# Reshaping a nanobody against an anti-sigma factor antagonist

Let's begin with the surface the binder covered: a mostly helical patch on an anti-sigma factor antagonist from Cyanobacteriota. It offered leucines, valines, an isoleucine and a methionine, with a few polar side chains among them, including a glutamine and a glutamate.

Here is the target: MQLALKSPKITVIRPHGCLNAANALEFERDLTTALAQDDTSILQVDLAAVESLDSAALMALVSTLKLAGKLGRSLRLCSVSPALRIIFELTQLDEVFEILESEATATA

And here is the starting nanobody: QLQLVESGGGLVQAGGSMRLSCAASGTFGILLMGWHRQAPGKQRELVAKIILKKISYDDSVKGRFTISRDNTKNTVYLQMNSLKVEDTAVYYCAARVFEDFEHLYWGQGTQVTVSS

In silico complex, binder last:
Amino acid sequence: MQLALKSPKITVIRPHGCLNAANALEFERDLTTALAQDDTSILQVDLAAVESLDSAALMALVSTLKLAGKLGRSLRLCSVSPALRIIFELTQLDEVFEILESEATATA
Amino acid sequence: QLQLVESGGGLVQAGGSMRLSCAASGTFGILLMGWHRQAPGKQRELVAKIILKKISYDDSVKGRFTISRDNTKNTVYLQMNSLKVEDTAVYYCAARVFEDFEHLYWGQGTQVTVSS
């Protein structure tokens, strides 16, 4: 079966600040709601305004990645600061997440 | 605190097979489990790892070693086939957990000796 030839819909989420246990449930809800929108093929998380990620925020991203797999959709990250890149490299989640060097295909 | 308990090492002839096991104790969110080895006079080096569902192998063991995980037991296995004398080393289980992701936890190691 061949799907329609339209471009995949990219939904972009732009969180901000320090993502931690105090806001991780809201963060996860925002991610999963955006991922579940009709026609969303790709959820792109723009981390340009994120100052820090702790374990709860990382778990929210991992949970969203697992959900994307179940729905047959994709999750990717962009605008990962040097500070956040250290966290992804330390956890080796940079080998698991698709991380873009720039926001090339975002749509509103 | 996470504790890793390894089993399965020993002596085997070249061309043979051996299976290592490592069980992680506790109720931790396991991010990574894997195996490293340290041959005499060498640095400890990665053999195989699982991060979530992604599996990676060192080139020297691809096609001969298989890593697998039983999530219900938080246990990782290393099936080693077509063993070579060069595989002789102390094999260490390693794990990283979400609750303390800045630390890599290590087991005590198990000796694998491959004789010609």

Every structure was computed, and every effect reflects a model's assessment of the interface rather than a measurement. Numbering runs sequentially along each chain, without an antibody scheme.

At the start, the binder's CDR1 lay against target T91, Q92 and L93. CDR2 reached V62, Q92, E95 and V96, while CDR3 set two phenylalanines among residues including L58, M59 and I87. A script chose the mutations, building each variant on the best design so far, which we'll call the incumbent.

## I51R/F98I/F101Y/E102D

Binder I51 rested on target Q92 and V96, F98 on M59 and V62, and F101 on S55, L58, I87 and T91, while E102 grazed L90. Changing all four was predicted to diminish binding sharply. The model could not place this variant reliably, leaving no contacts to interpret.

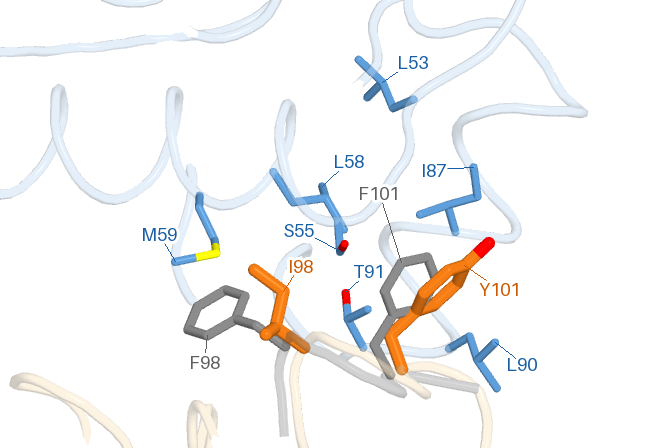
F101Y and F98I overlaid on the earlier pose near target L58, M59 and I87, with old side chains gray, new ones orange and target residues blue. Here and below, any dashes link polar atoms that lie close in one sampled model; the description keeps to bonds found in a majority of the models.

## I51D/S56K/R96H/F98Y

Here I51 and F98 changed again, along with binder S56, which brushed target E95, and R96, which touched T91 and hydrogen-bonded to the L90 backbone. The set was predicted to be very harmful, and no dependable pose emerged. A charge beside target V96 may have contributed. The starting design stayed.

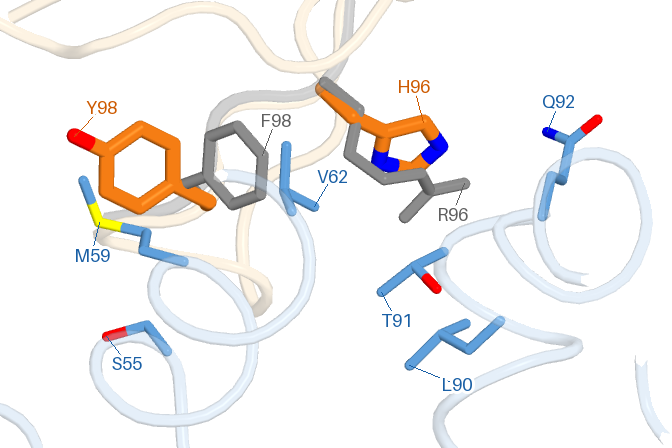
F98Y and R96H superimposed on the earlier pose, near target M59, V62 and L90.

## L52V/F101Y

Binder L52 lay against target V62 and V96, and F101 against S55, L58, I87 and T91. This pair was predicted to boost binding and became the incumbent. V52 added target K66, and Y101 traded S55 for L90, while binder K49 lost its hydrogen bond to Q92. Better hydrophobic packing was a plausible cause, though neither mutation was isolated.

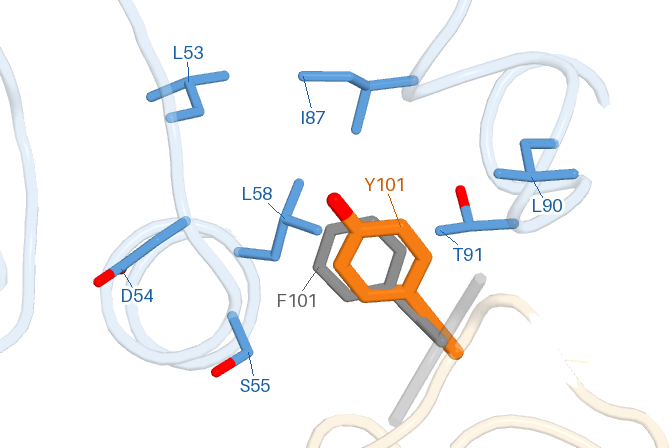
F101Y among target S55, L58, I87, L90 and T91.

## S56T/R96K

By now, binder R96 touched target T91 and hydrogen-bonded to Q92, while S56 still skimmed E95. The two conservative mutations were predicted to be helpful, and both were kept. K96 bonded to the L90 backbone, T56 stayed peripheral, and binder K49 regained its bond to Q92. Perhaps removing the bulky arginine let its neighbors settle.

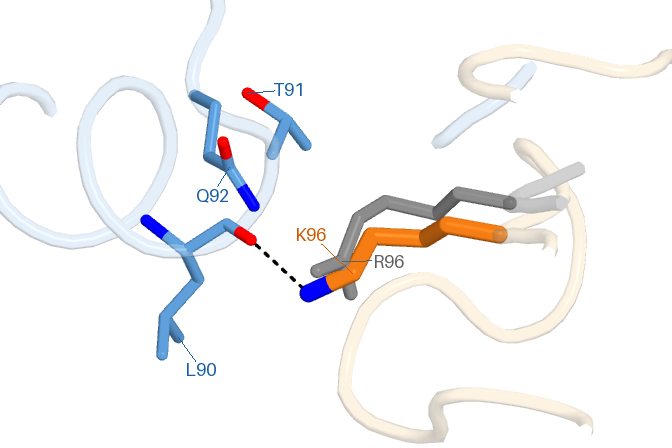
R96K beside target L90, T91 and Q92.

## G29N

Binder G29 had no lasting contact with the target. Asparagine there was predicted to boost binding, so it joined the incumbent. N29 lay against target M59, which suggests that supplying a side chain extended the interface over the methionine.

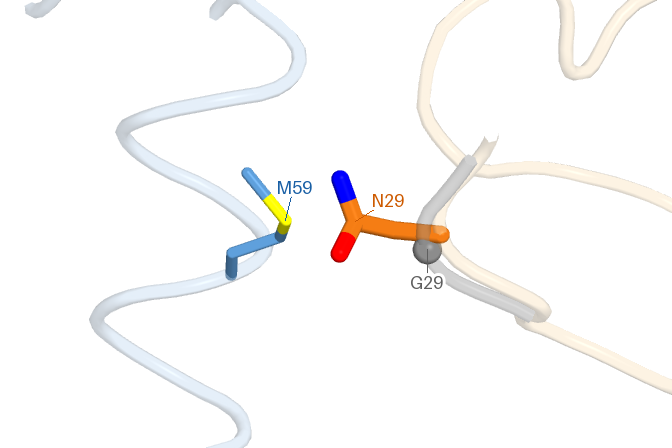
G29N next to target M59.

## K53E

Binder K53 likewise had no regular partner. Reversing its charge was predicted to be harmless, but brought no gain and was not adopted. E53 only grazed target K66, apparently too loosely for the opposite charges to matter.

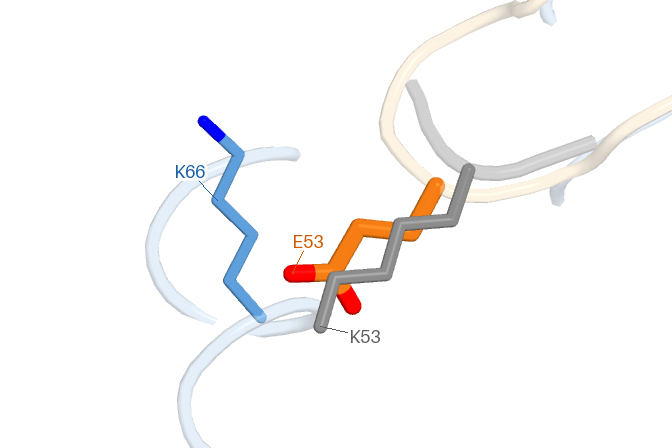
K53E near target K66.

## F98M

Now to CDR3, where binder F98 covered target L58, M59 and V62. Methionine was predicted to diminish binding. It touched S55, L58 and M59 but missed V62, and binder Y101 lost L58. A flexible chain probably filled this hydrophobic surface less well than a broad, rigid ring.

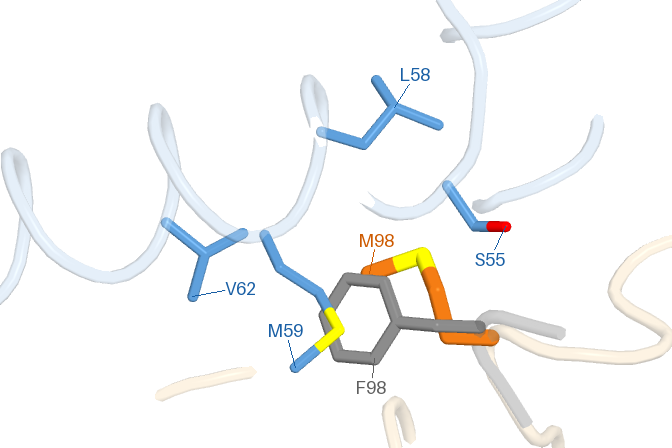
F98M against target S55, L58, M59 and V62.

## I51R

Binder I51 was nestled against target Q92, L93 and V96. Arginine alone was predicted to be severely harmful, and the model found no trustworthy placement. A long, charged side chain likely did not fit this largely nonpolar spot, which could also account for the earlier loss involving I51R.

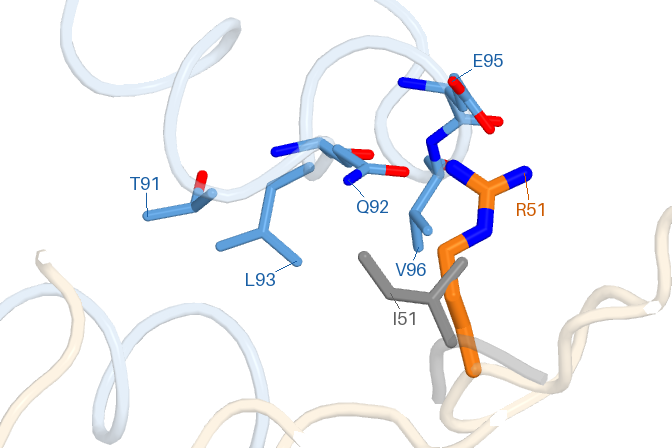
I51R laid onto the earlier pose, near target Q92, L93 and V96.

## L32T/E99D

These binder residues made only glancing contacts, L32 with target Q92 and E99 with S55. Together, the mutations were predicted to diminish binding. D99 gained a hydrogen bond to S55 and T32 brushed T91 and Q92, but binder K49 lost its bond to Q92. The new bond may not have repaid that disturbance.

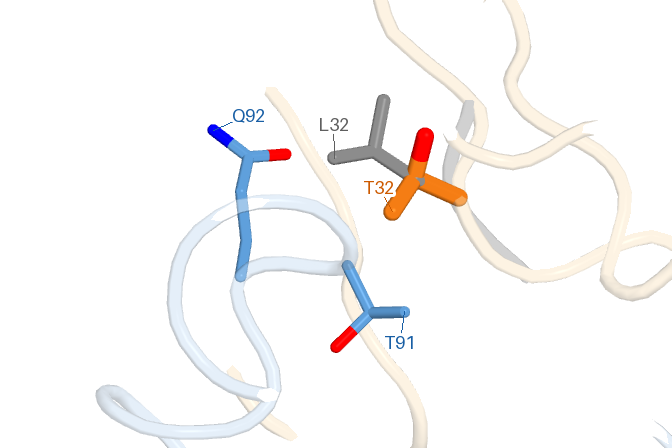
L32T beside target T91 and Q92.

## L32I/I51V/K53E/L104W

Binder L32 skimmed target Q92, I51 touched Q92, L93 and V96, and K53 and L104 had no stable partners. This combination was predicted to be helpful, and all four mutations went forward. I32 packed against Q92, V51 kept Q92 and V96, and E53 and W104 brushed K66 and Q92, respectively. Binder V52 let go of K66 and V96. A closer fit around Q92 may explain the gain, since K53E alone had made no difference.

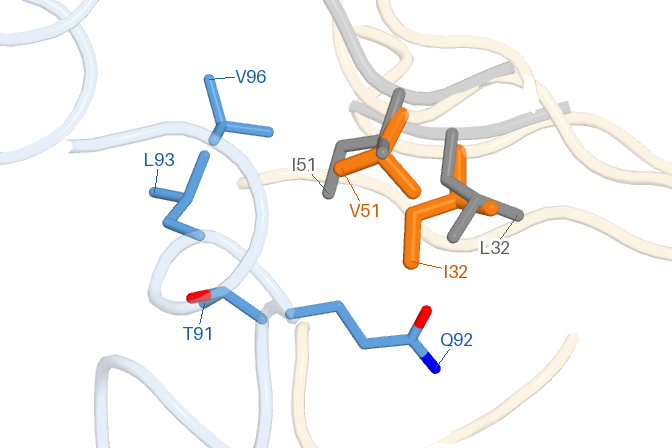
I51V and L32I around target T91, Q92, L93 and V96.

## N29I/L31I/I32V/K49R

In the new incumbent, N29 touched target M59, L31 touched T91 and L93, and I32 touched Q92. Binder K49 hydrogen-bonded to Q92 and formed a salt bridge with E95. Replacing them was predicted to diminish binding greatly. The CDR1 contacts survived, and R49 kept the salt bridge but lost the hydrogen bond. That may have mattered, although the contacts hardly explain so large a drop.

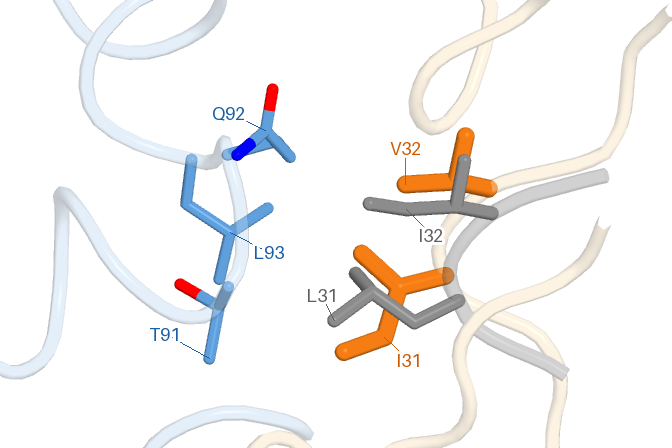
L31I and I32V against target T91, Q92 and L93.

## K96S

Binder K96 donated a hydrogen bond to the backbone of target L90. Serine was predicted to leave binding about the same, so lysine stayed. S96 made no persistent contact, while binder E102 settled against L90. The backbone bond thus seemed dispensable, or easily compensated.

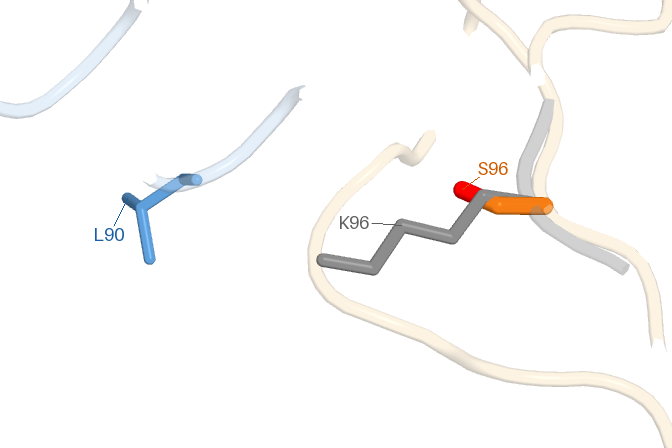
K96S near target L90.

## F28G/N29T/D100N/W104Y

Binder F28 and D100 had no consistent target contacts, N29 touched M59, and W104 grazed Q92. The predicted effect was neutral, and the incumbent held. T29 still touched M59, and Y104 hydrogen-bonded to Q92. These positions seemed tolerant, though opposing effects could have canceled.

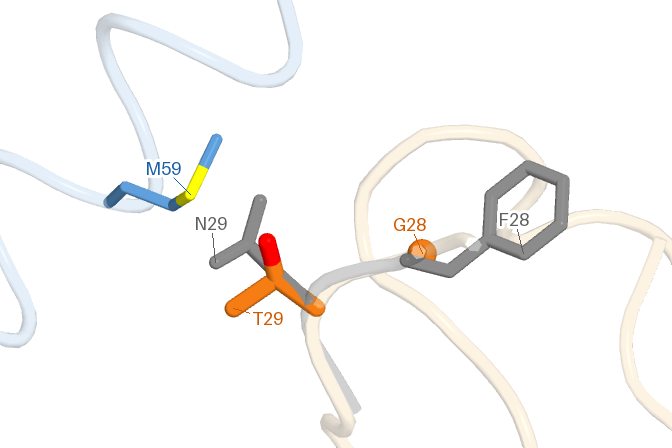
N29T and F28G with target M59.

## L31M/K49N

Binder L31 sat on target T91 and L93, while K49 engaged Q92 and E95. This pair was predicted to be very harmful. M31 preserved the leucine's contacts, but N49 merely brushed Q92. The likelier culprit was the short, neutral asparagine, which made neither of lysine's bonds, though methionine could have contributed.

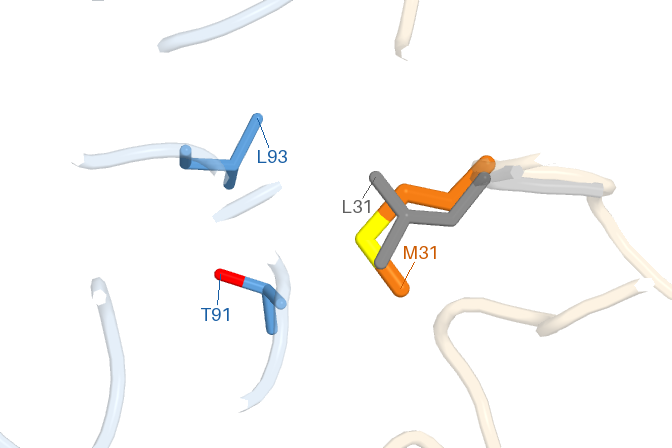
L31M against target T91 and L93.

## K49T/K54N

Both binder lysines addressed target E95: K49 through its salt bridge, alongside its bond to Q92, and K54 through a hydrogen bond to the backbone. Replacing them was predicted to diminish binding. T49 only skimmed Q92, and N54 skimmed E95 and V96. Removing positive charge beside the glutamate plausibly explained the loss.

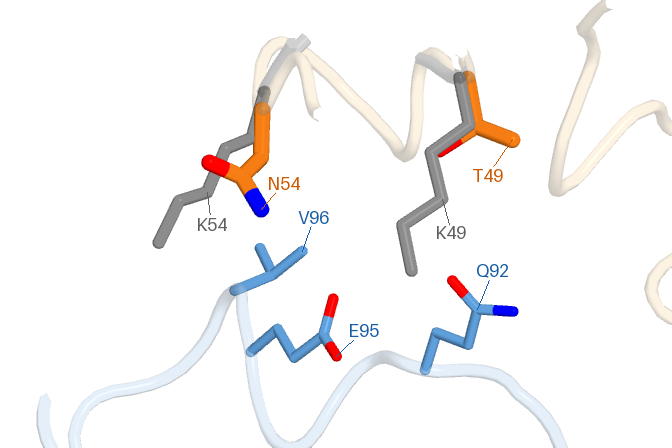
K54N and K49T near target Q92, E95 and V96.

## N29W/K49H

Binder N29 leaned on target M59, and K49 linked Q92 with E95. The variant was predicted to be harmful. W29 kept M59, whereas H49 made only faint contact with the lysine's partners. Histidine, shorter and mostly uncharged, was probably a poor substitute.

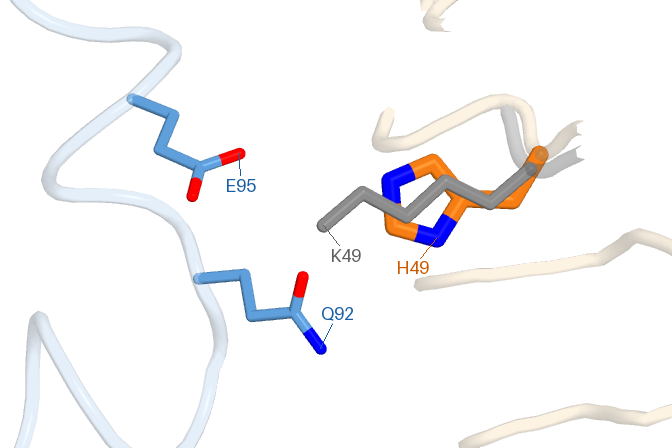
K49H beside target Q92 and E95.

## I32T/F98I

Binder I32 packed against target Q92, and F98 spanned L58, M59 and V62. Binding was predicted to diminish with these mutations. T32 hydrogen-bonded to Q92 while binder K49 lost that bond, and I98 touched S55 in place of V62. Both changes echoed earlier losses, so either could have been responsible.

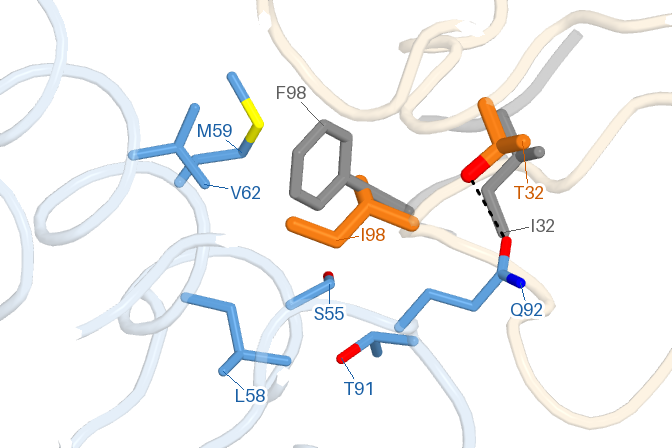
F98I and I32T with target L58, M59, V62 and Q92.

## I32G/T56Q/F98V/E102D

Binder I32 and F98 again started on target Q92 and the L58, M59 and V62 patch. T56 had no steady partner, and E102 grazed L90. The four mutations were predicted to be harmful. G32 lost contact and V98 exchanged V62 for S55, while Q56 and D102 only brushed E95 and L90. The smaller side chains at 32 and 98 probably covered too little surface.

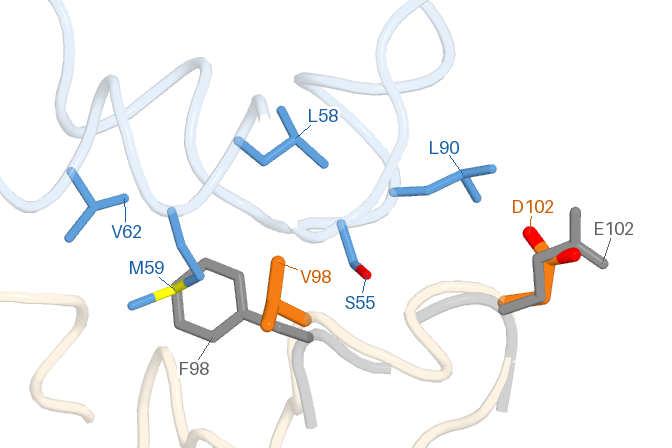
F98V and E102D near target S55, L58, M59, V62 and L90.

## L31Y/K49S/F98W/Y101N

Binder L31 touched target T91 and L93, and K49 held Q92 and E95. F98 covered L58, M59 and V62, and Y101 covered L58, I87, L90 and T91. Mutating them was predicted to diminish binding steeply. Y31 added a bond to the T91 backbone and W98 added L93, but S49 disengaged. N101 bonded to S55 and retained only T91 of its former partners. The losses at 49 and 101 presumably outweighed any gains.

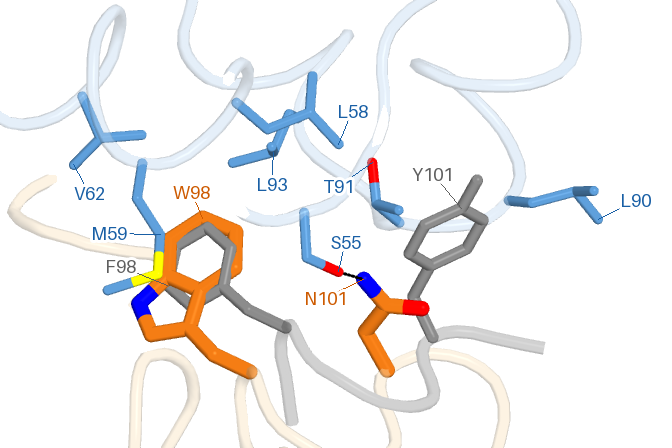
F98W and Y101N among target S55, L58, M59, V62, T91 and L93.

## G29N/L32I/I51V/L52V/K53E/S56T/R96K/F101Y/L104W

These accumulated mutations made up the best design overall. Its interface was modeled with confidence, and it was predicted to bind far better than the starting nanobody.

Here is its sequence: QLQLVESGGGLVQAGGSMRLSCAASGTFNILIMGWHRQAPGKQRELVAKIVVEKITYDDSVKGRFTISRDNTKNTVYLQMNSLKVEDTAVYYCAAKVFEDYEHWYWGQGTQVTVSS

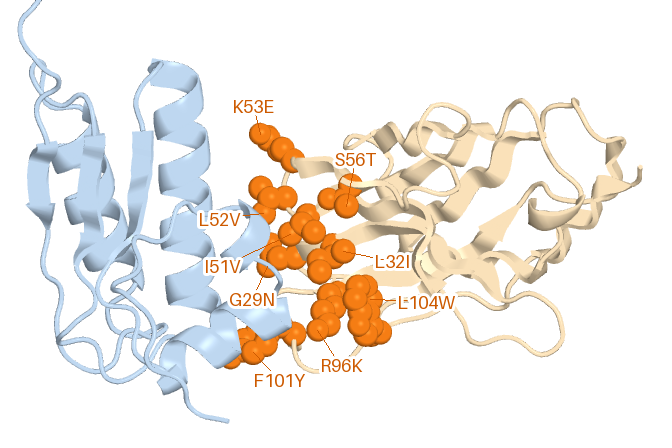
The whole final complex, with the target pale blue, the binder pale orange and side chains that differ from the start as orange spheres.

So what did this target want? First, the predictions favored aromatic rings in CDR3: binder F98 across target L58, M59 and V62, and Y101 across L58, I87, L90 and T91. They also favored compact hydrophobic side chains at binder positions 31, 32, 51 and 52, covering target T91 through L93, V96 and V62, and a modest side chain at 29 to meet M59.

Second, they favored lysine at binder position 49, long enough and suitably charged to engage both Q92 and E95, with K54 bonding to the E95 backbone. Every variant that replaced K49 fared worse, although each carried other mutations too. Positions 53 and 96 were more forgiving.

The predictions argued against a charge at binder position 51, a nonaromatic residue at 98, and trading away established contacts for a new hydrogen bond. They favored keeping the hydrophobic patch covered and the lysine between Q92 and E95 undisturbed.